The surface covered by the binder was a helical face of the large ribosomal subunit protein uL29 from Chloroflexota, where a cluster of phenylalanines lay beside a series of arginines. The binder was a 93-residue miniprotein with four helices.

Target sequence: MRAKEVREMSLEKAEETLEDAREAFFKLRFQFATGQLPDTSKLRTARREIARIATVVREMERAQEVSK

Starting binder: SEFIKILMSASSPKEINEVIAIAKKALKTLIKSKKDKKDVKKGIKLLKAGLKALKKFTGPADDDAPPSPEEIEIDKAAKAQAKIINILKAAAQ

Predicted complex (target, then binder):
Amino acid sequence: MRAKEVREMSLEKAEETLEDAREAFFKLRFQFATGQLPDTSKLRTARREIARIATVVREMERAQEVSK
Amino acid sequence: SEFIKILMSASSPKEINEVIAIAKKALKTLIKSKKDKKDVKKGIKLLKAGLKALKKFTGPADDDAPPSPEEIEIDKAAKAQAKIINILKAAAQ
């Protein structure tokens, strides 16, 4: 998912999206641990996706605080 | 078979808590080996710590950053889940 798509969400929806990305990452780590993950580049992609979404969520939280 | 399927697919906090509950029940009823009981108890602790780490994981600072403390705990939890499953499979035979 791209940062632009996340910025178009509500903060609540973006937080849900971040949690979904974390769950997907755990599943890949588990598949790796059991030898069921043939393409380990998926771990790097999932790590990057979490970082991308988390950055946007932080920006949105900061923007919400400033507007109070 | 159904309980093994649940264990093999668990990835959400709710599902991982179900793994913990199943493992705790197995300690009382299914697992007989002292070594396996110790391993499962350790695994439950690692799963709990991994869930806490997962809730605050924000990914790497950059693509080449070393694993954060949260990522290390998540990895330990994934390995612990795999080990618990193997012990439960063997005990259920």

Every structure and binding outcome here came from a computational prediction, and none was measured at the bench. Each candidate was built on and compared with the template, the best design up to that point.

The first candidate combined E71R and D75S in binder helix 4, where the two acids had formed salt bridges with target R47 and R29, respectively, and E71 had also touched target F25. It scored far below the template, and the binder could no longer be placed with confidence. Removing both acids and setting a positive charge opposite an arginine was probably responsible, though the two effects could not be separated.

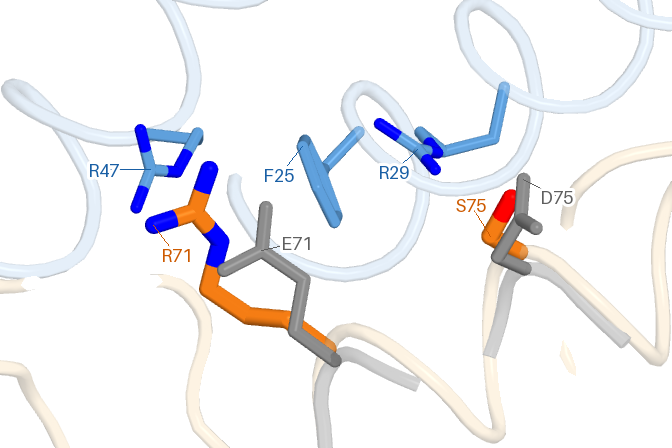
E71R and D75S laid onto the earlier pose near target F25, R29 and R47, with old side chains gray, new ones orange and target residues blue. Each close-up shows one of several predicted models, with close polar atoms joined by dashes; a bond that most other predictions lack is treated as absent in the text.

T58D changed a threonine that rested against target A54, in the loop between binder helices 3 and 4. The substitution was predicted to be beneficial and entered the template. The aspartate kept that contact and added salt bridges to target R22 and R58, so the gain plausibly came from placing a negative charge within reach of both.

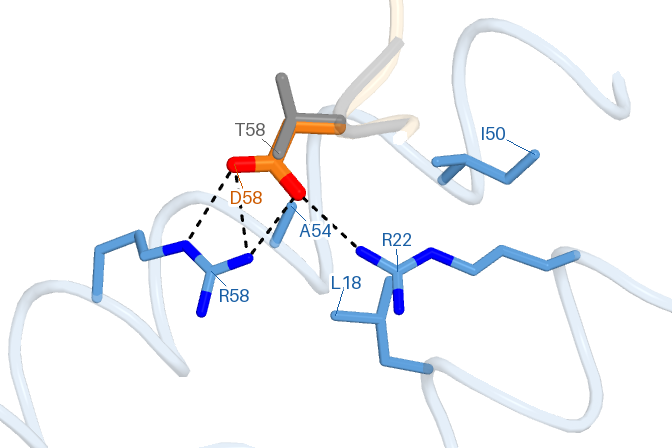
T58D with target R22, A54 and R58.

Next came P60S, at a loop proline lying against target R47, together with A77N, at a helix 4 alanine that grazed target F26. This was a much poorer predicted binder. The asparagine reached target F26, but the serine only brushed A51, the pose shifted, and binder L54 lost its backbone hydrogen bond to target R22. A loosened loop or added bulk on the helix could each have moved the binder.

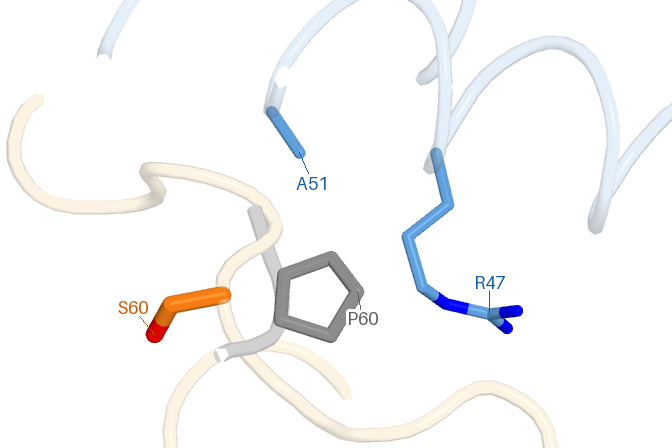
P60S with target R47 and A51.

In helix 4, A78R replaced an alanine nestled among target F26, R29 and F30. It was predicted to be strongly deleterious. No reliable pose emerged, most likely because a long, positive side chain could not fit a tight space bordered by a target arginine.

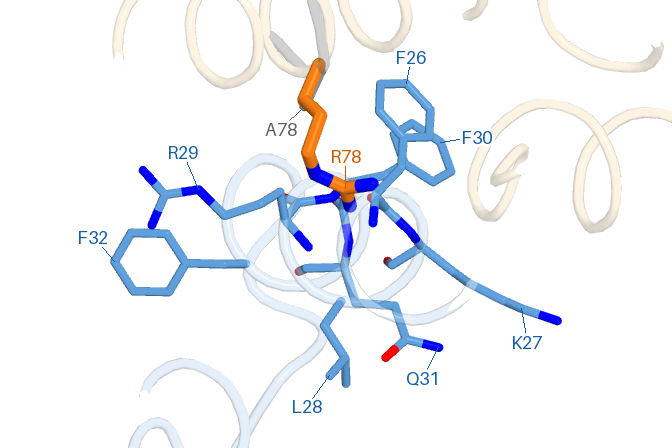
A78R laid onto the earlier pose, with target F26, R29 and F30.

The loop glycine altered by G59L had skimmed target R47, I50 and A51. The candidate scored far below the template. Leucine made only a glancing contact with target A51, and although binder E71 gained a salt bridge to target R29, binder L54 and K55 both lost their backbone hydrogen bonds to target R22. The loop probably relied on glycine's small size or backbone freedom.

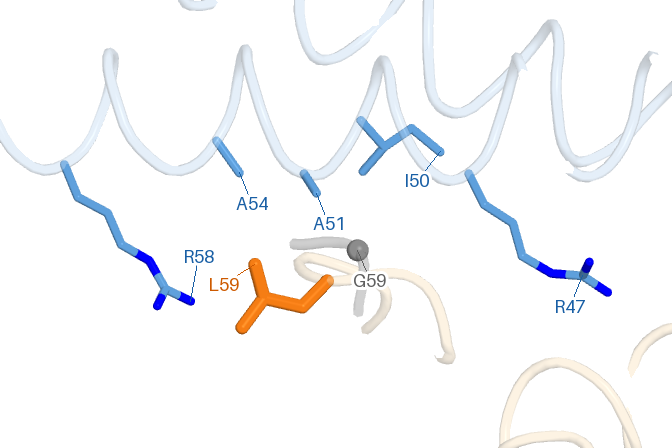
G59L with target R47, I50 and A51.

F57E fell in the same loop, where the phenylalanine had lain against target F25 and I50 while its backbone hydrogen-bonded to R22. Predicted binding was much poorer, and the binder's position became uncertain. A carboxylate was presumably a bad exchange for an aromatic ring on that nonpolar patch, since burying a charge strips away its water.

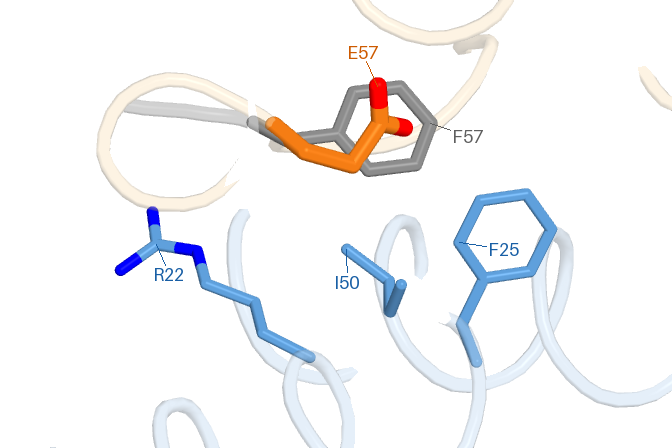
F57E with target R22, F25 and I50.

M8K swapped a helix 1 methionine that touched target F30. The substitution was predicted to be neutral and was not kept. Lysine found no lasting partner, which suggested that the methionine contact had been worth little.

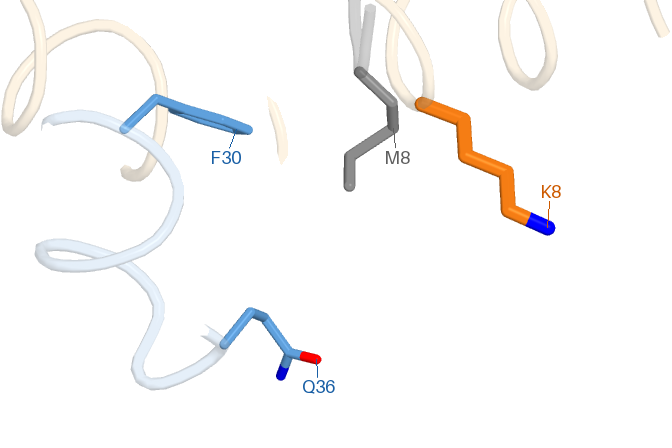
M8K with target F30 and Q36.

In the loop after helix 1, A10W replaced an alanine in marginal contact with target F26. The candidate scored level with the template, which stayed as it was. Tryptophan made no consistent contact, probably lying outside the interface, and some helix 4 contacts lapsed without evident cost.

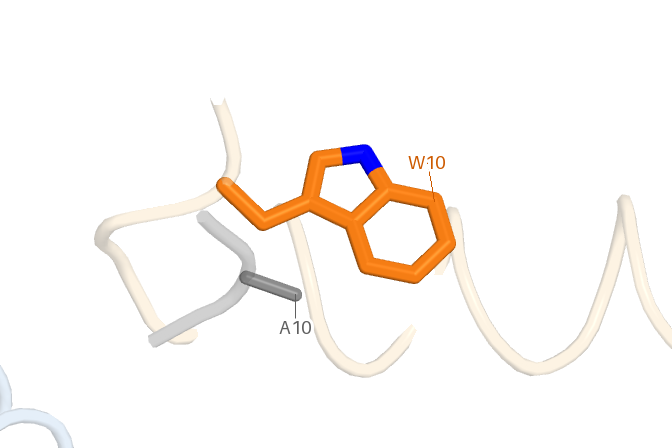
A10W, with no target residue close enough to draw.

Next door, S11N changed a serine that leaned on target K27. Predicted binding was about the same, and the serine stayed. Asparagine touched the same lysine, apparently trading one small polar group for an equivalent one.

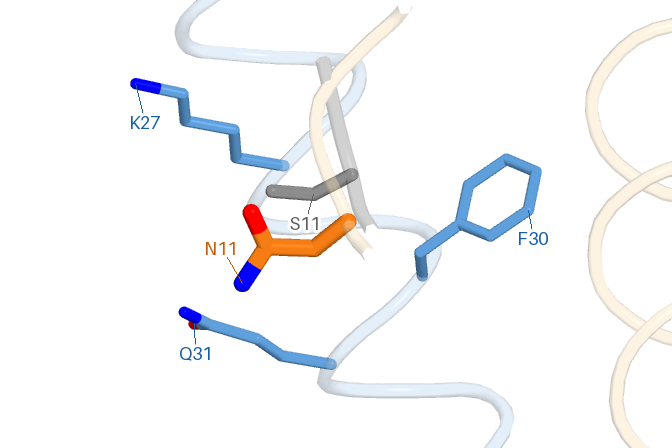
S11N with target K27, F30 and Q31, the old binder laid onto the new pose.

E71P altered the helix 4 glutamate that touched target F25 and paired with R47. It was predicted to be highly deleterious, leaving no trustworthy placement of the binder. Proline offered neither a negative charge nor a backbone amide hydrogen, so it may have disturbed the helix as well as removing the salt bridge.

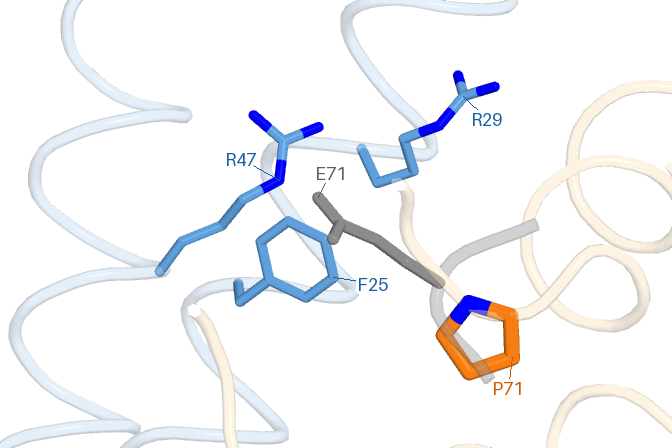
E71P with target F25, R29 and R47.

With P60D, the loop proline beside target R47 became an aspartate. This candidate scored below the template, despite a new hydrogen bond between its backbone and that of target R47. No salt bridge formed there, and the proline's rigidity may have been worth more than the added bond.

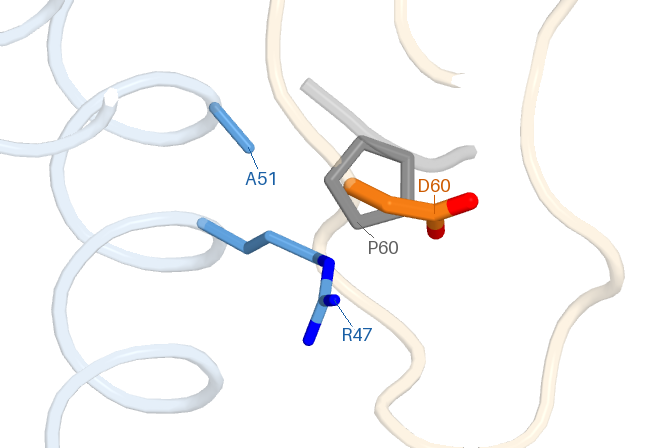
P60D with target R47 and A51.

Another candidate paired S11Q, at the loop serine against target K27, with Q81Y, at a helix 4 glutamine against target F26 and F30. It was a better predicted binder and became the template. Binder Q11 now touched target F30 and hydrogen-bonded to Q31, while binder Y81 lay against target F30 and T34. Binder A77 and A82 also gained contacts with target F30 and A33, although the helix 4 acids lost some packing. Fuller enclosure of target F30 was a likely explanation, but neither substitution could be credited alone.

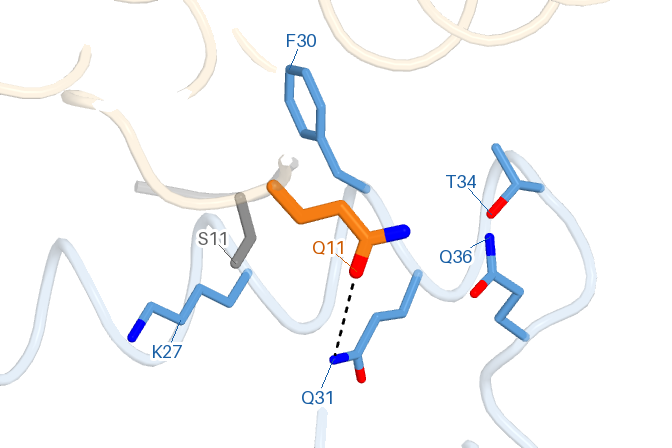
S11Q with target K27, F30 and Q31, the old binder laid onto the new pose.

D63E lengthened a loop acid that by then formed salt bridges with target R44 and R48. The change was predicted to be neutral and was left out. Glutamate held only the bridge to target R48, which seemed to be enough at this position.

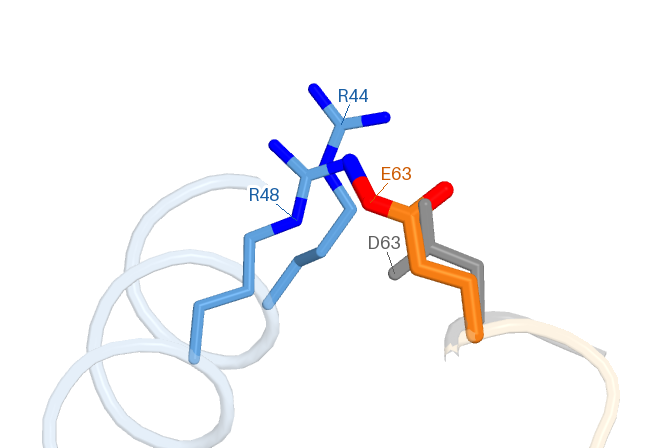
D63E with target R44 and R48.

In helix 3, L47Q and K56H replaced a leucine touching target F30 and a lysine just reaching target R22. Together they scored below the template. The new residues made similar contacts, but binder Q11 and A77 came away from target F30. A polar amide may have covered that ring less well than leucine, though the histidine could also have contributed.

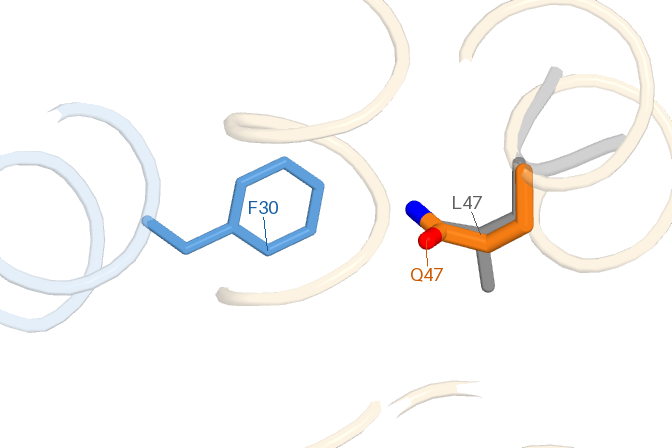
L47Q with target F30.

I74Y enlarged a helix 4 residue seated against target F25. The result was a far poorer predicted binder. Tyrosine reached both target F25 and F26, but binder P13 and I16 lost target F26, and binder Q11 lost target F30. The larger ring seemed to win its own contact by wedging another part of the binder away.

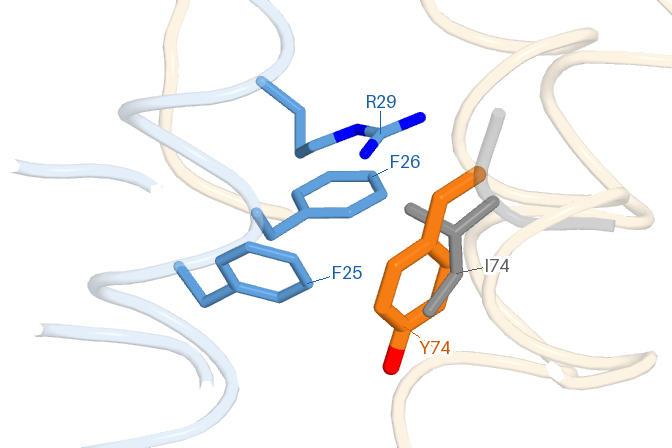
I74Y with target F25, F26 and R29.

G59P and A78T came together, at the loop glycine skimming target R47, I50 and A51 and the helix 4 alanine against target R29 and F30. The pair was predicted to be strongly deleterious. Proline met those neighbours more fully and threonine kept the alanine's partners, yet binder L54 lost its hydrogen bond to target R22, and binder P60 and I74 parted from target R47 and F25. Both sites had already fared badly with larger residues, so crowding at either was plausible.

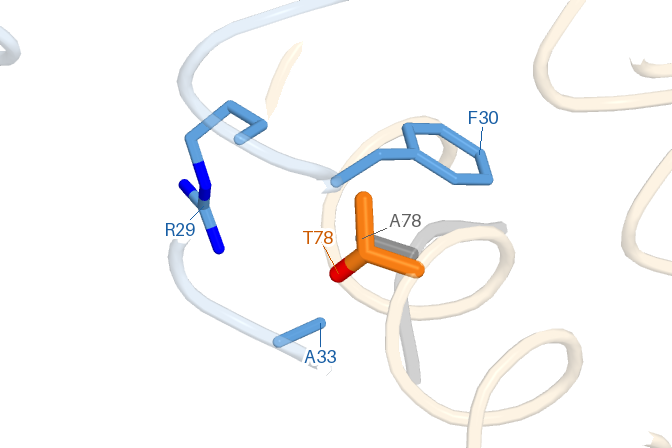
A78T with target R29, F30 and A33.

S12T, at a loop serine lightly touching target F26 and K27, was combined with E71D, at the helix 4 acid paired with target R47. The candidate scored about even with the template and was not carried forward. Threonine contacted target K27, and aspartate preserved the salt bridge. Set beside the arginine and proline variants, this suggested that charge mattered more than length at binder position 71.

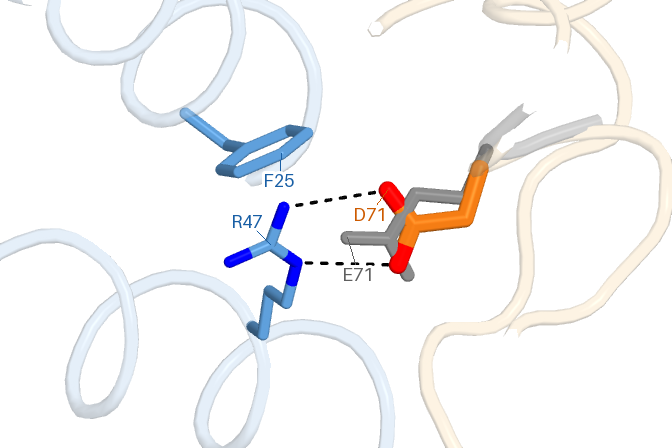
E71D with target F25 and R47.

I16T and Y81H changed a helix 2 isoleucine against target F26 and F30 and the helix 4 tyrosine against target F30 and T34. Predicted binding was much poorer. Threonine touched target E23 and F26 but not F30, histidine retained only F30, and binder Q11 also left that ring. Smaller, more polar side chains probably covered the aromatic patch less well, though each one's share was unknown.

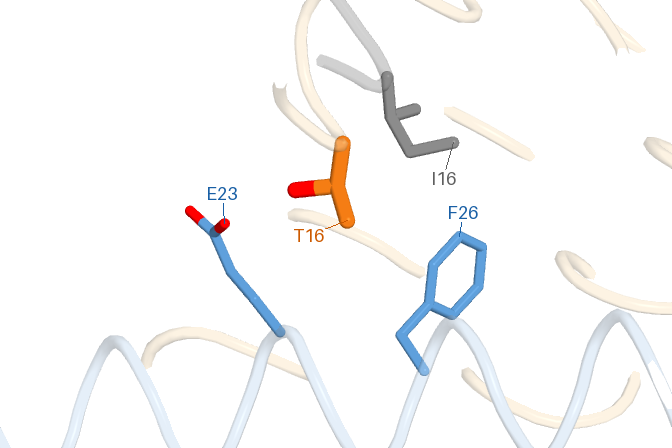
I16T with target E23 and F26, the old binder laid onto the new pose.

M8S shortened the helix 1 methionine, which in this template only brushed target Q36. It was predicted to be neutral and was not adopted. A backbone hydrogen bond to target Q36 appeared without clear benefit, again suggesting that this position was peripheral.

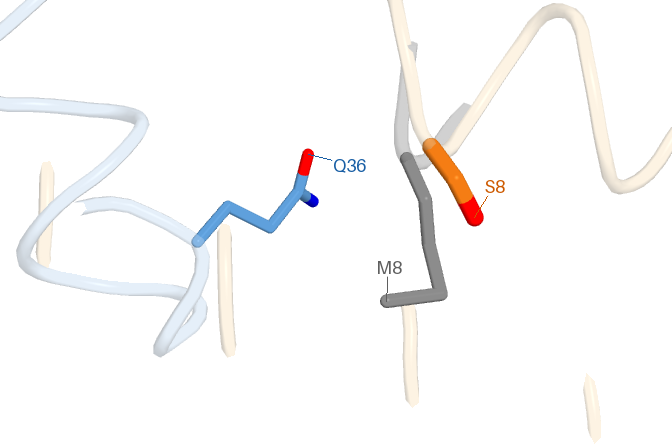
M8S with target Q36.

The best design overall carried T58D, S11Q and Q81Y. It scored far above the starting binder, and its interface was predicted with confidence.

Final binder: SEFIKILMSAQSPKEINEVIAIAKKALKTLIKSKKDKKDVKKGIKLLKAGLKALKKFDGPADDDAPPSPEEIEIDKAAKAYAKIINILKAAAQ

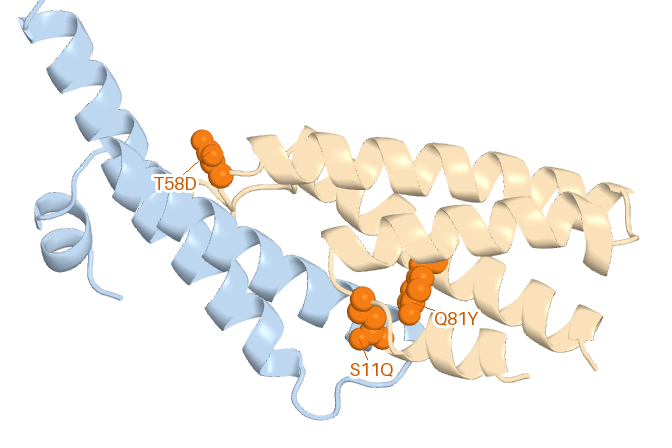
The final complex, with the target pale blue, the binder pale orange and the side chains from S11Q, T58D and Q81Y as orange spheres.

Taken together, the predictions favored a binder that covered the target's phenylalanines with closely fitting nonpolar groups and met its arginines with acids. Binder F57 and I74 covered target F25, while binder P13, I16, L47, L51, L54 and Y81 surrounded target F26 and F30, with binder Q11 hydrogen-bonding at the edge. Among the acids, binder D58 paired with target R22 and R58, D63 with target R44 and R48, E71 with target R47, and D75 with target R29. Either acid appeared to serve at binder positions 63 and 71, and positions 8 and 10 tolerated the changes tried.

The predictions also favored keeping binder G59 and A78 small and P60 rigid, and preserving the backbone hydrogen bonds from binder L54, K55 and F57 to target R22. They disfavored removing the helix 4 acids, making the central nonpolar contacts polar, and adding bulk at binder positions 59, 74 or 78, even where the larger side chain gained contacts of its own.